The starting design is an 81-residue minibinder that lies against a bacterial short-chain dehydrogenase, pairing one of its β-strands with a strand of the target. Every structure and binding effect described here is predicted by computation, not measured.

Target sequence: MSLLKDKVAIVTGGNGGIGLGIAEGLADQGATIIIAARNEEKNKDAIKKNKFSSKDSETFKLDVNDQDSINNLMKFTTEKYGKIDILVNNAGISRRSDEPIYYLEMTGMML

Starting design: MKRYEINIKSTGVRIVIYEDDDKITVDVYYPNGSVEEHVFDKSDLEDFDDPVIVFEVNPDGYSSDDPDFSTPTIMFNLRDE

In the binder's sixth strand, Thr73, Met75 and Asn77 form backbone hydrogen bonds with target Asn89, Leu87 and Asp85. Between them, Ile74 rests on target Val88, and Phe76 on target Leu4 and Ile86. Binder Ile6, Ile8 and Pro72 cover a target helix that includes Ile18, Gly21, Ile22, Gly25 and Leu26, while binder Lys9 and Arg79 form salt bridges with target Asp28 and Asp85. Each round makes replacements in the working design, the best binder so far, and is judged against it.

Round 1 makes D50E/T73A/N77T and scores below the working design. In a loop, Glu50 only grazes target Leu111. Ala73 and Thr77 preserve the strand pairing, and Thr77 adds a hydrogen bond to the backbone of target Asp85, but the binder shifts. No single replacement can be blamed.

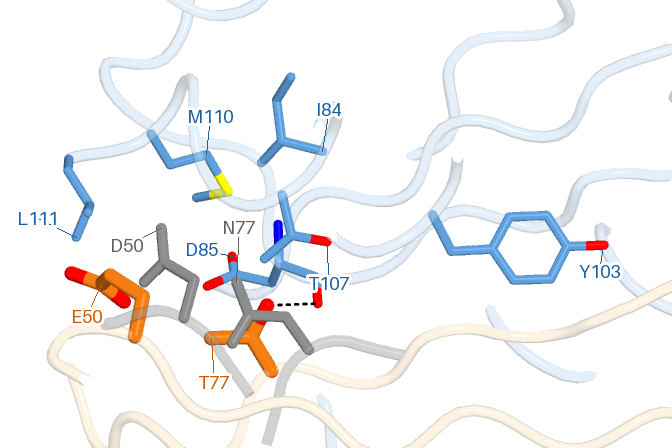
N77T and D50E near target Asp85, Met110 and Leu111, with old side chains gray, new ones orange and target residues blue. These views use one predicted model apiece and draw its polar contacts as dashes; a bond that most other predictions lack is treated as absent in the text.

Round 2, S10K, leaves the prediction about level. Loop residue Ser10 only brushes target Gly21 and lysine finds no lasting partner, so little seems to be at stake here.

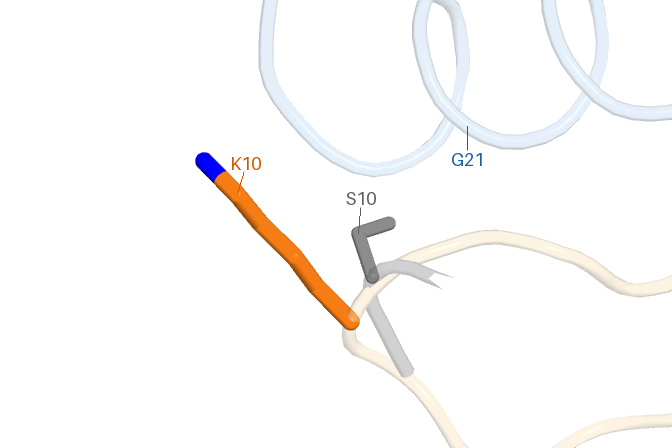
S10K beside target Gly21.

With P72L, round 3 is less likely to bind, by the model. Just before the sixth strand, proline nestles among target Ile18, Ile22 and Asn90. Leucine keeps only Ile22, and the binder moves. The compact, rigid ring probably fits this corner better than a flexible, branched side chain.

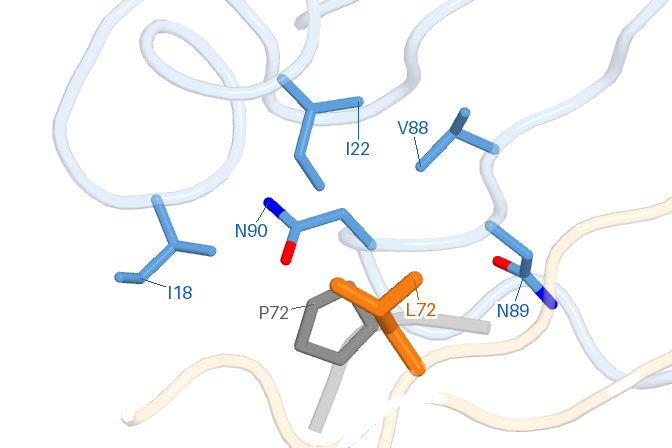
P72L among target Ile18, Ile22 and Asn90.

Round 4 tries I6E, which scores far below the working design. Isoleucine in the first strand lies over target Gly25 and Leu26; with glutamate, the model cannot place the binder reliably. The likely cost is burying a charge against a nonpolar helix face.

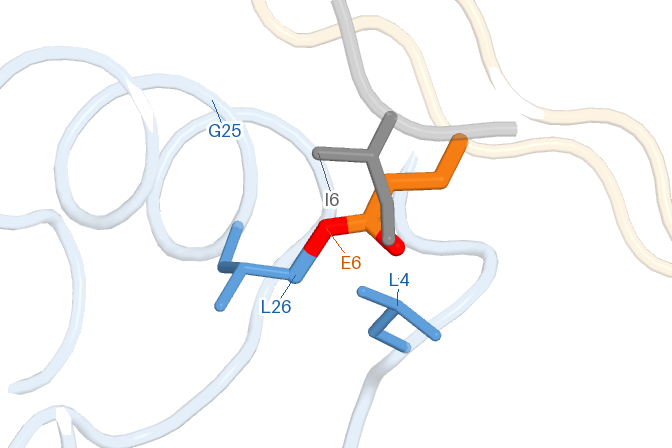
I6E near target Leu4, Gly25 and Leu26.

T73D, in round 5, makes predicted binding far less likely. Thr73 pairs with target Asn89, whereas the variant has no dependable docked position. Although that bond uses backbone atoms, aspartate is a poor strand former and may unsettle the pairing, or its charge may be unwelcome.

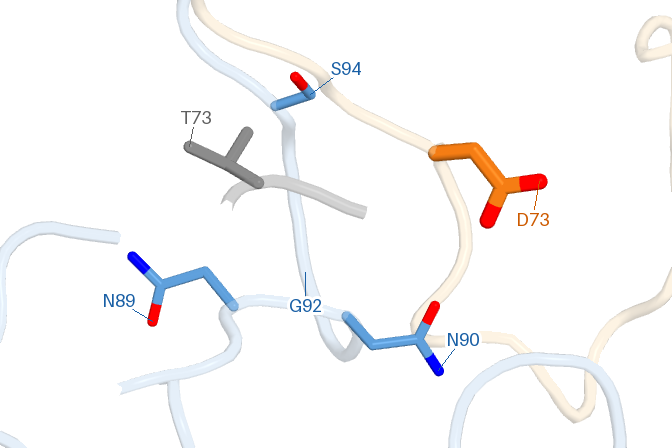
T73D, laid onto the earlier design's pose, near target Asn89 and Asn90.

Round 6 brings D44N and scores about the same. The binder shifts, but neither side chain at this loop position holds on to the target, which may be why removing the charge matters little.

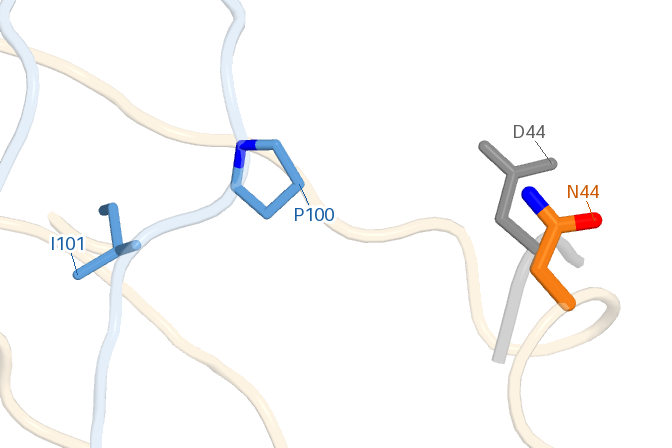
D44N with target Pro100 and Ile101.

In round 7, F48S scores on a par with the working design. The loop phenylalanine leans on target Tyr102 and Tyr103; serine gives up both, and the binder moves. Even a convincing aromatic contact can apparently be dispensable.

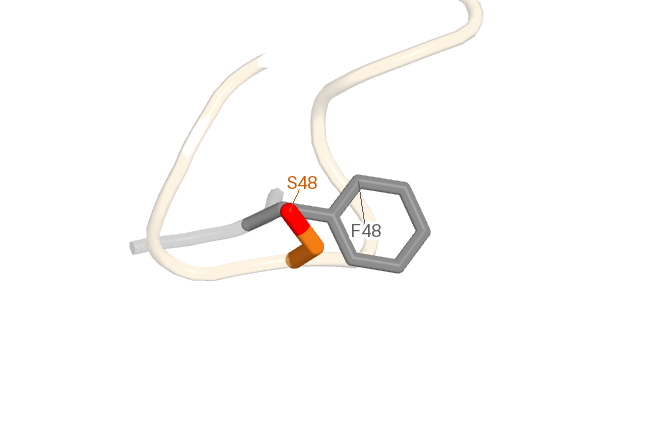
F48S, with the old binder laid onto the new pose and no target residue close enough to draw.

Round 8 combines V52M/I74L/N77M, with no real change in predicted binding. In the fifth strand, Met52 keeps target Met106 and adds Tyr103. In the sixth, Leu74 reaches target Ile22 as well as Val88, and Met77 keeps its backbone pairing while touching target Met106. Elsewhere, binder Phe76 loses target Leu4 and binder Met75 loses target Leu104, so gains and losses may cancel.

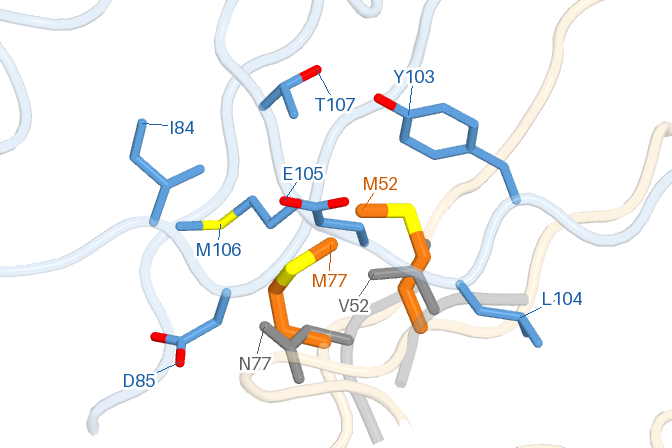
V52M and N77M near target Asp85, Tyr103 and Met106.

Round 9, I6K/F40A/M75I, scores far below the working design. No trustworthy pose emerges. Beforehand, Ile6 covers the target helix, Phe40 in the fourth strand meets target Ile101, and Met75 touches target Leu87, Leu104 and Met110. A charge at position 6 is a plausible cause, given round 4, but the three effects cannot be separated.

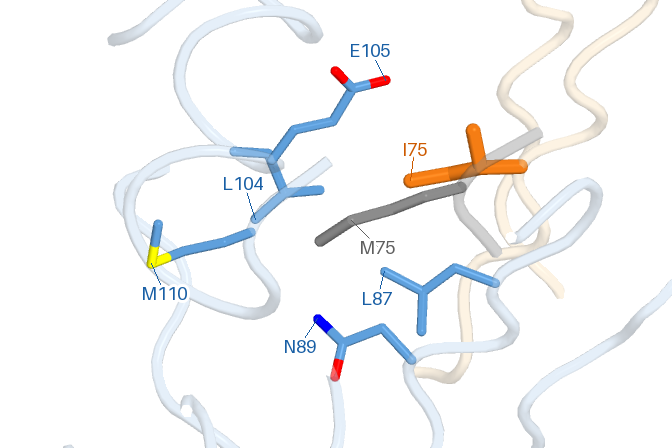
M75I near target Leu87, Leu104 and Met110.

F48I, in round 10, is about as likely to bind as the working design, by the model. Like serine, isoleucine lets go of target Tyr102 and Tyr103, further suggesting that this loop contact contributes little.

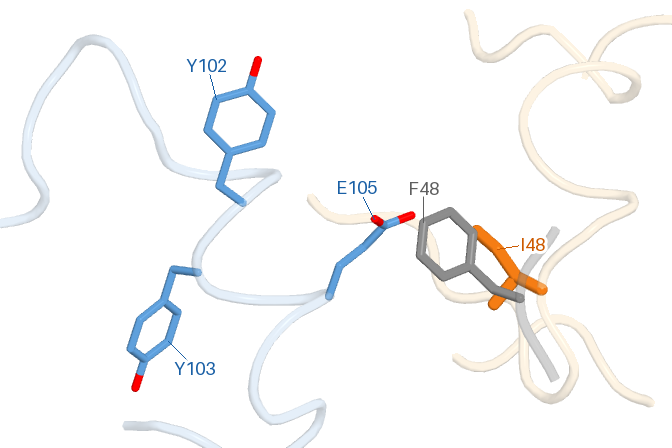
F48I near target Tyr102 and Tyr103.

Round 11 makes E81D, and the prediction holds steady. Both acids sit at the binder's C-terminus without a stable target contact.

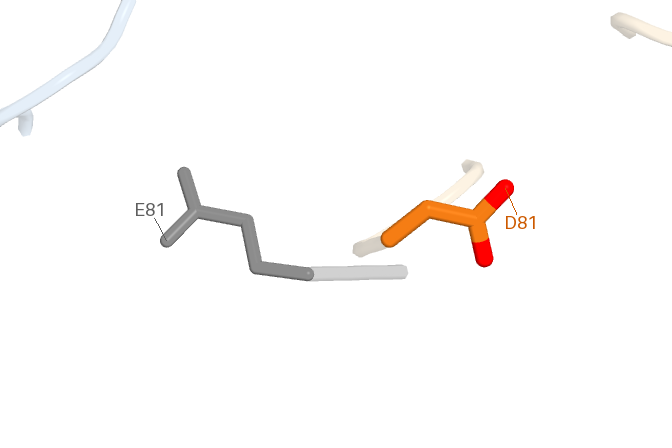
E81D, with the old binder laid onto the new pose and no target residue within drawing range.

For round 12, D50V scores level with the working design. Valine settles against target Met110, where aspartate has no steady contact. As the binder shifts, its Ile6 gains target Leu4 and its Ile74 gains target Ile22, while its Met75 leaves target Leu104. Added nonpolar contact does not automatically improve a design.

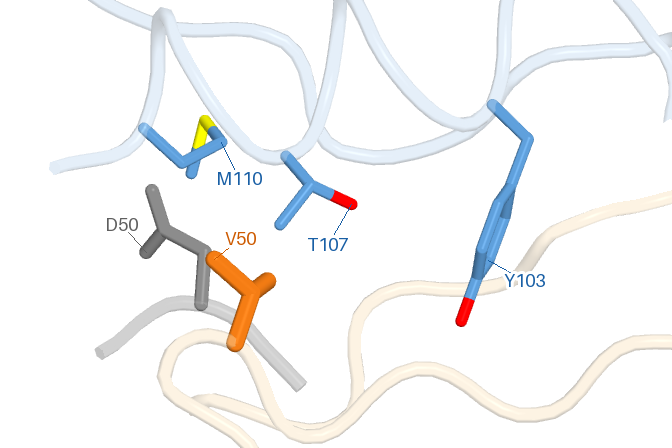
D50V near target Tyr103, Thr107 and Met110.

Round 13 introduces E56P and scores much the same. Neither residue at this fifth-strand position engages the target. Proline often disrupts strands, yet here the binder just shifts, with its Ile6 picking up target Leu4.

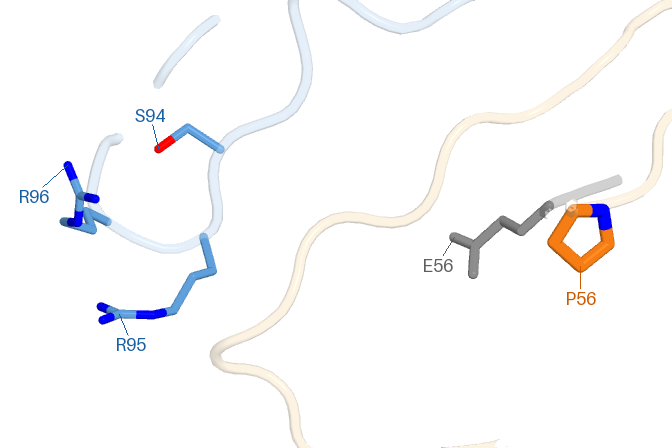
E56P near target Ser94, Arg95 and Arg96.

With D50N, round 14 is more likely to bind, by the model. Unlike the unengaged aspartate, asparagine rests against target Met110 and hydrogen bonds to its backbone. Valine touches the same residue without benefit, so the amide's ability to donate a hydrogen bond may be the difference. Binder Met75 again loses target Leu104, evidently an expendable contact. D50N enters the working design.

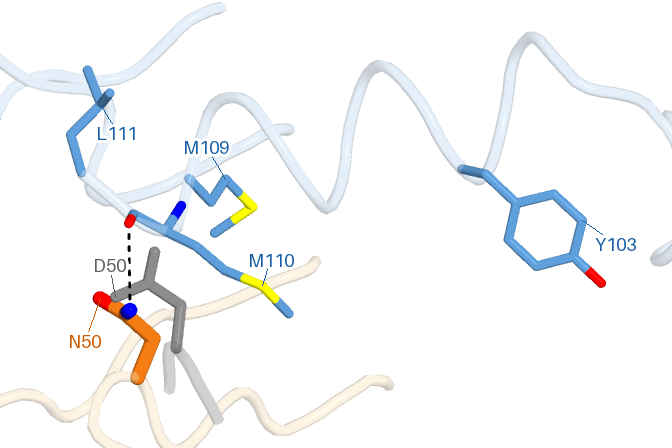
D50N near target Met109, Met110 and Leu111.

Round 15 adds T11H and scores above the new working design. Both threonine and histidine touch target Ile18 from the loop after the first strand. The broader ring may cover it better, though the contacts alone do not explain the gain. T11H is carried forward.

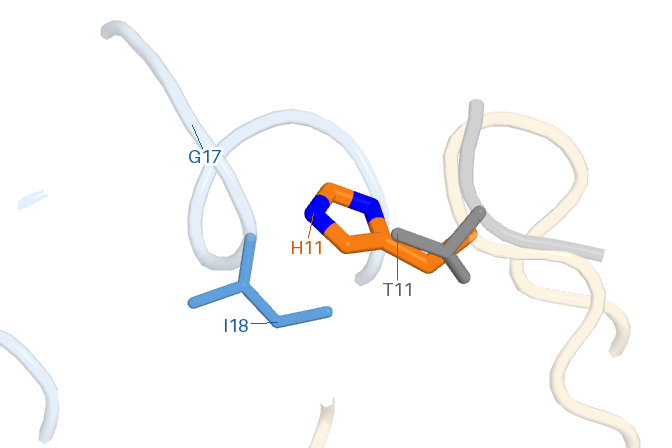
T11H beside target Gly17 and Ile18.

In round 16, I74A makes the design far less likely to bind, by the model. Isoleucine sits against target Val88, while alanine scarcely reaches Val88 or Leu87. The binder shifts and its Phe76 loses target Leu4; a new salt bridge from binder Asp80 to target Lys7 does not compensate. Alanine probably leaves a hollow in the middle of the interface.

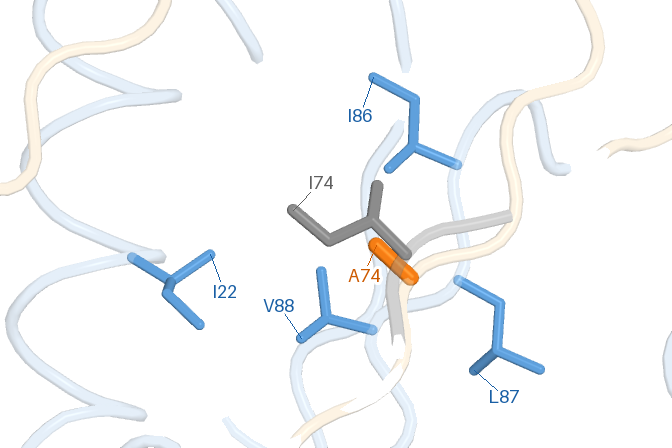
I74A among target Ile22, Leu87 and Val88.

Round 17, D65E/F69Q/E81L, scores about even with the working design. All three positions lie in loops, and no new side chain finds a steady partner. Of the old ones, only Glu81 makes even a glancing contact, with target Lys83.

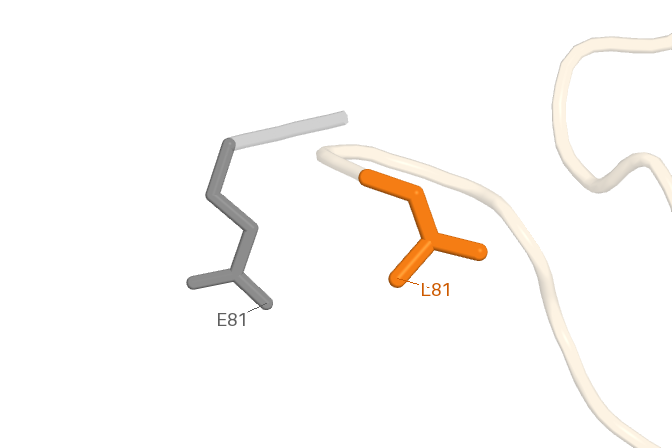
E81L, with the old binder laid onto the new pose and no target residue near enough to show.

Round 18 makes I8V/Y18E/M75Y, which scores above the working design. Val8 retains target Gly21 and Ile22, and position 18, in the second strand, has no steady target contact before or after. Tyr75 keeps both its backbone bond and its packing with target Leu87, but not methionine's contact with target Tyr103. Elsewhere, binder His11 gains target Gly17, binder Tyr62 takes over from Pro59 on target Ile18, and binder Ser70 hydrogen bonds to target Asn90, while binder Glu5 loses a backbone hydrogen bond to target Gln29. The gain may come from this resettling, but no one replacement can be credited. All three are kept.

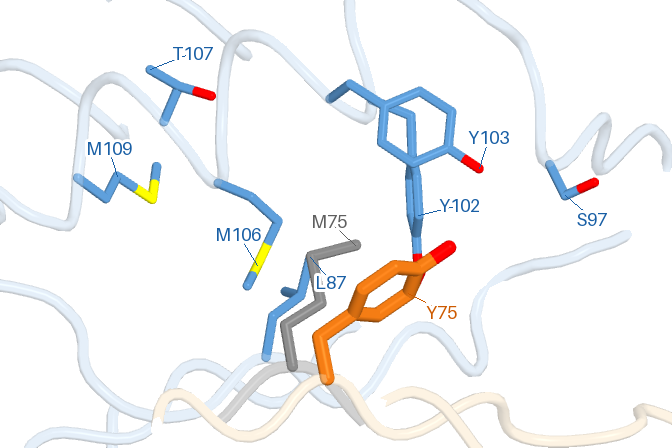
M75Y near target Leu87, Tyr103 and Met106.

I74R, in round 19, scores far below the working design. Isoleucine by now contacts both target Ile22 and Val88. Arginine merely skims target Tyr103, with the binder in a different pose, presumably because that nonpolar site cannot house a long, charged side chain.

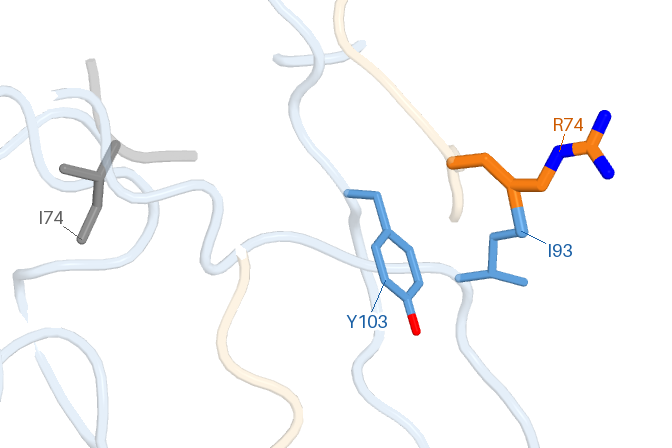
I74R, with the old binder laid onto the new pose, near target Ile93 and Tyr103.

The best design is the one from round 18, carrying I8V/T11H/Y18E/D50N/M75Y. It scores far above the starting design, and its interface is predicted with confidence.

Final design: MKRYEINVKSHGVRIVIEEDDDKITVDVYYPNGSVEEHVFDKSDLEDFDNPVIVFEVNPDGYSSDDPDFSTPTIYFNLRDE

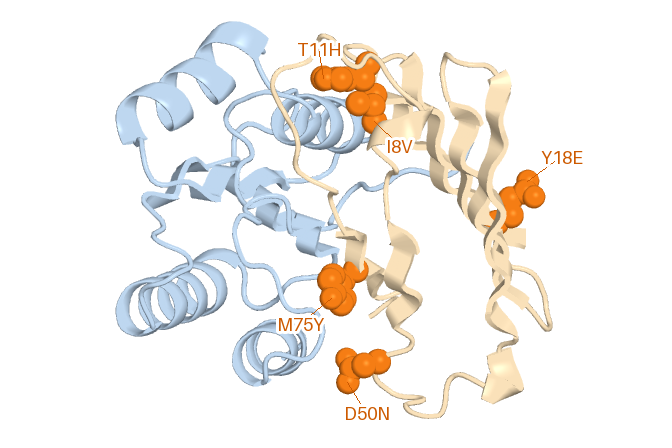
The whole final complex, with the target pale blue, the binder pale orange and side chains that differ from the start as orange spheres.

For this target, the predictions favor a paired strand backed by a nonpolar patch. Binder positions 73, 75 and 77 bond through their backbones to target Asn89, Leu87 and Asp85, with threonine, tyrosine and asparagine in the best design. Position 74 calls for a bulky aliphatic side chain against target Ile22 and Val88: isoleucine, or possibly leucine, which is tolerated alongside other replacements. Binder Ile6, a branched nonpolar residue at 8 and Pro72 cover the target helix. Binder Tyr4 and Phe76 on target Leu4, and the salt bridge from binder Lys9 to target Asp28, are present in the best design but untested.

At the rim, the predictions favor histidine at binder position 11, beside target Ile18, and asparagine at 50, beside target Met110. Binder positions 10, 44, 48, 56 and 81 are indifferent to the replacements tried. The changes to avoid, by the model, are a charge at 6 or 74, a side chain as small as alanine at 74, aspartate at 73 and leucine in place of Pro72.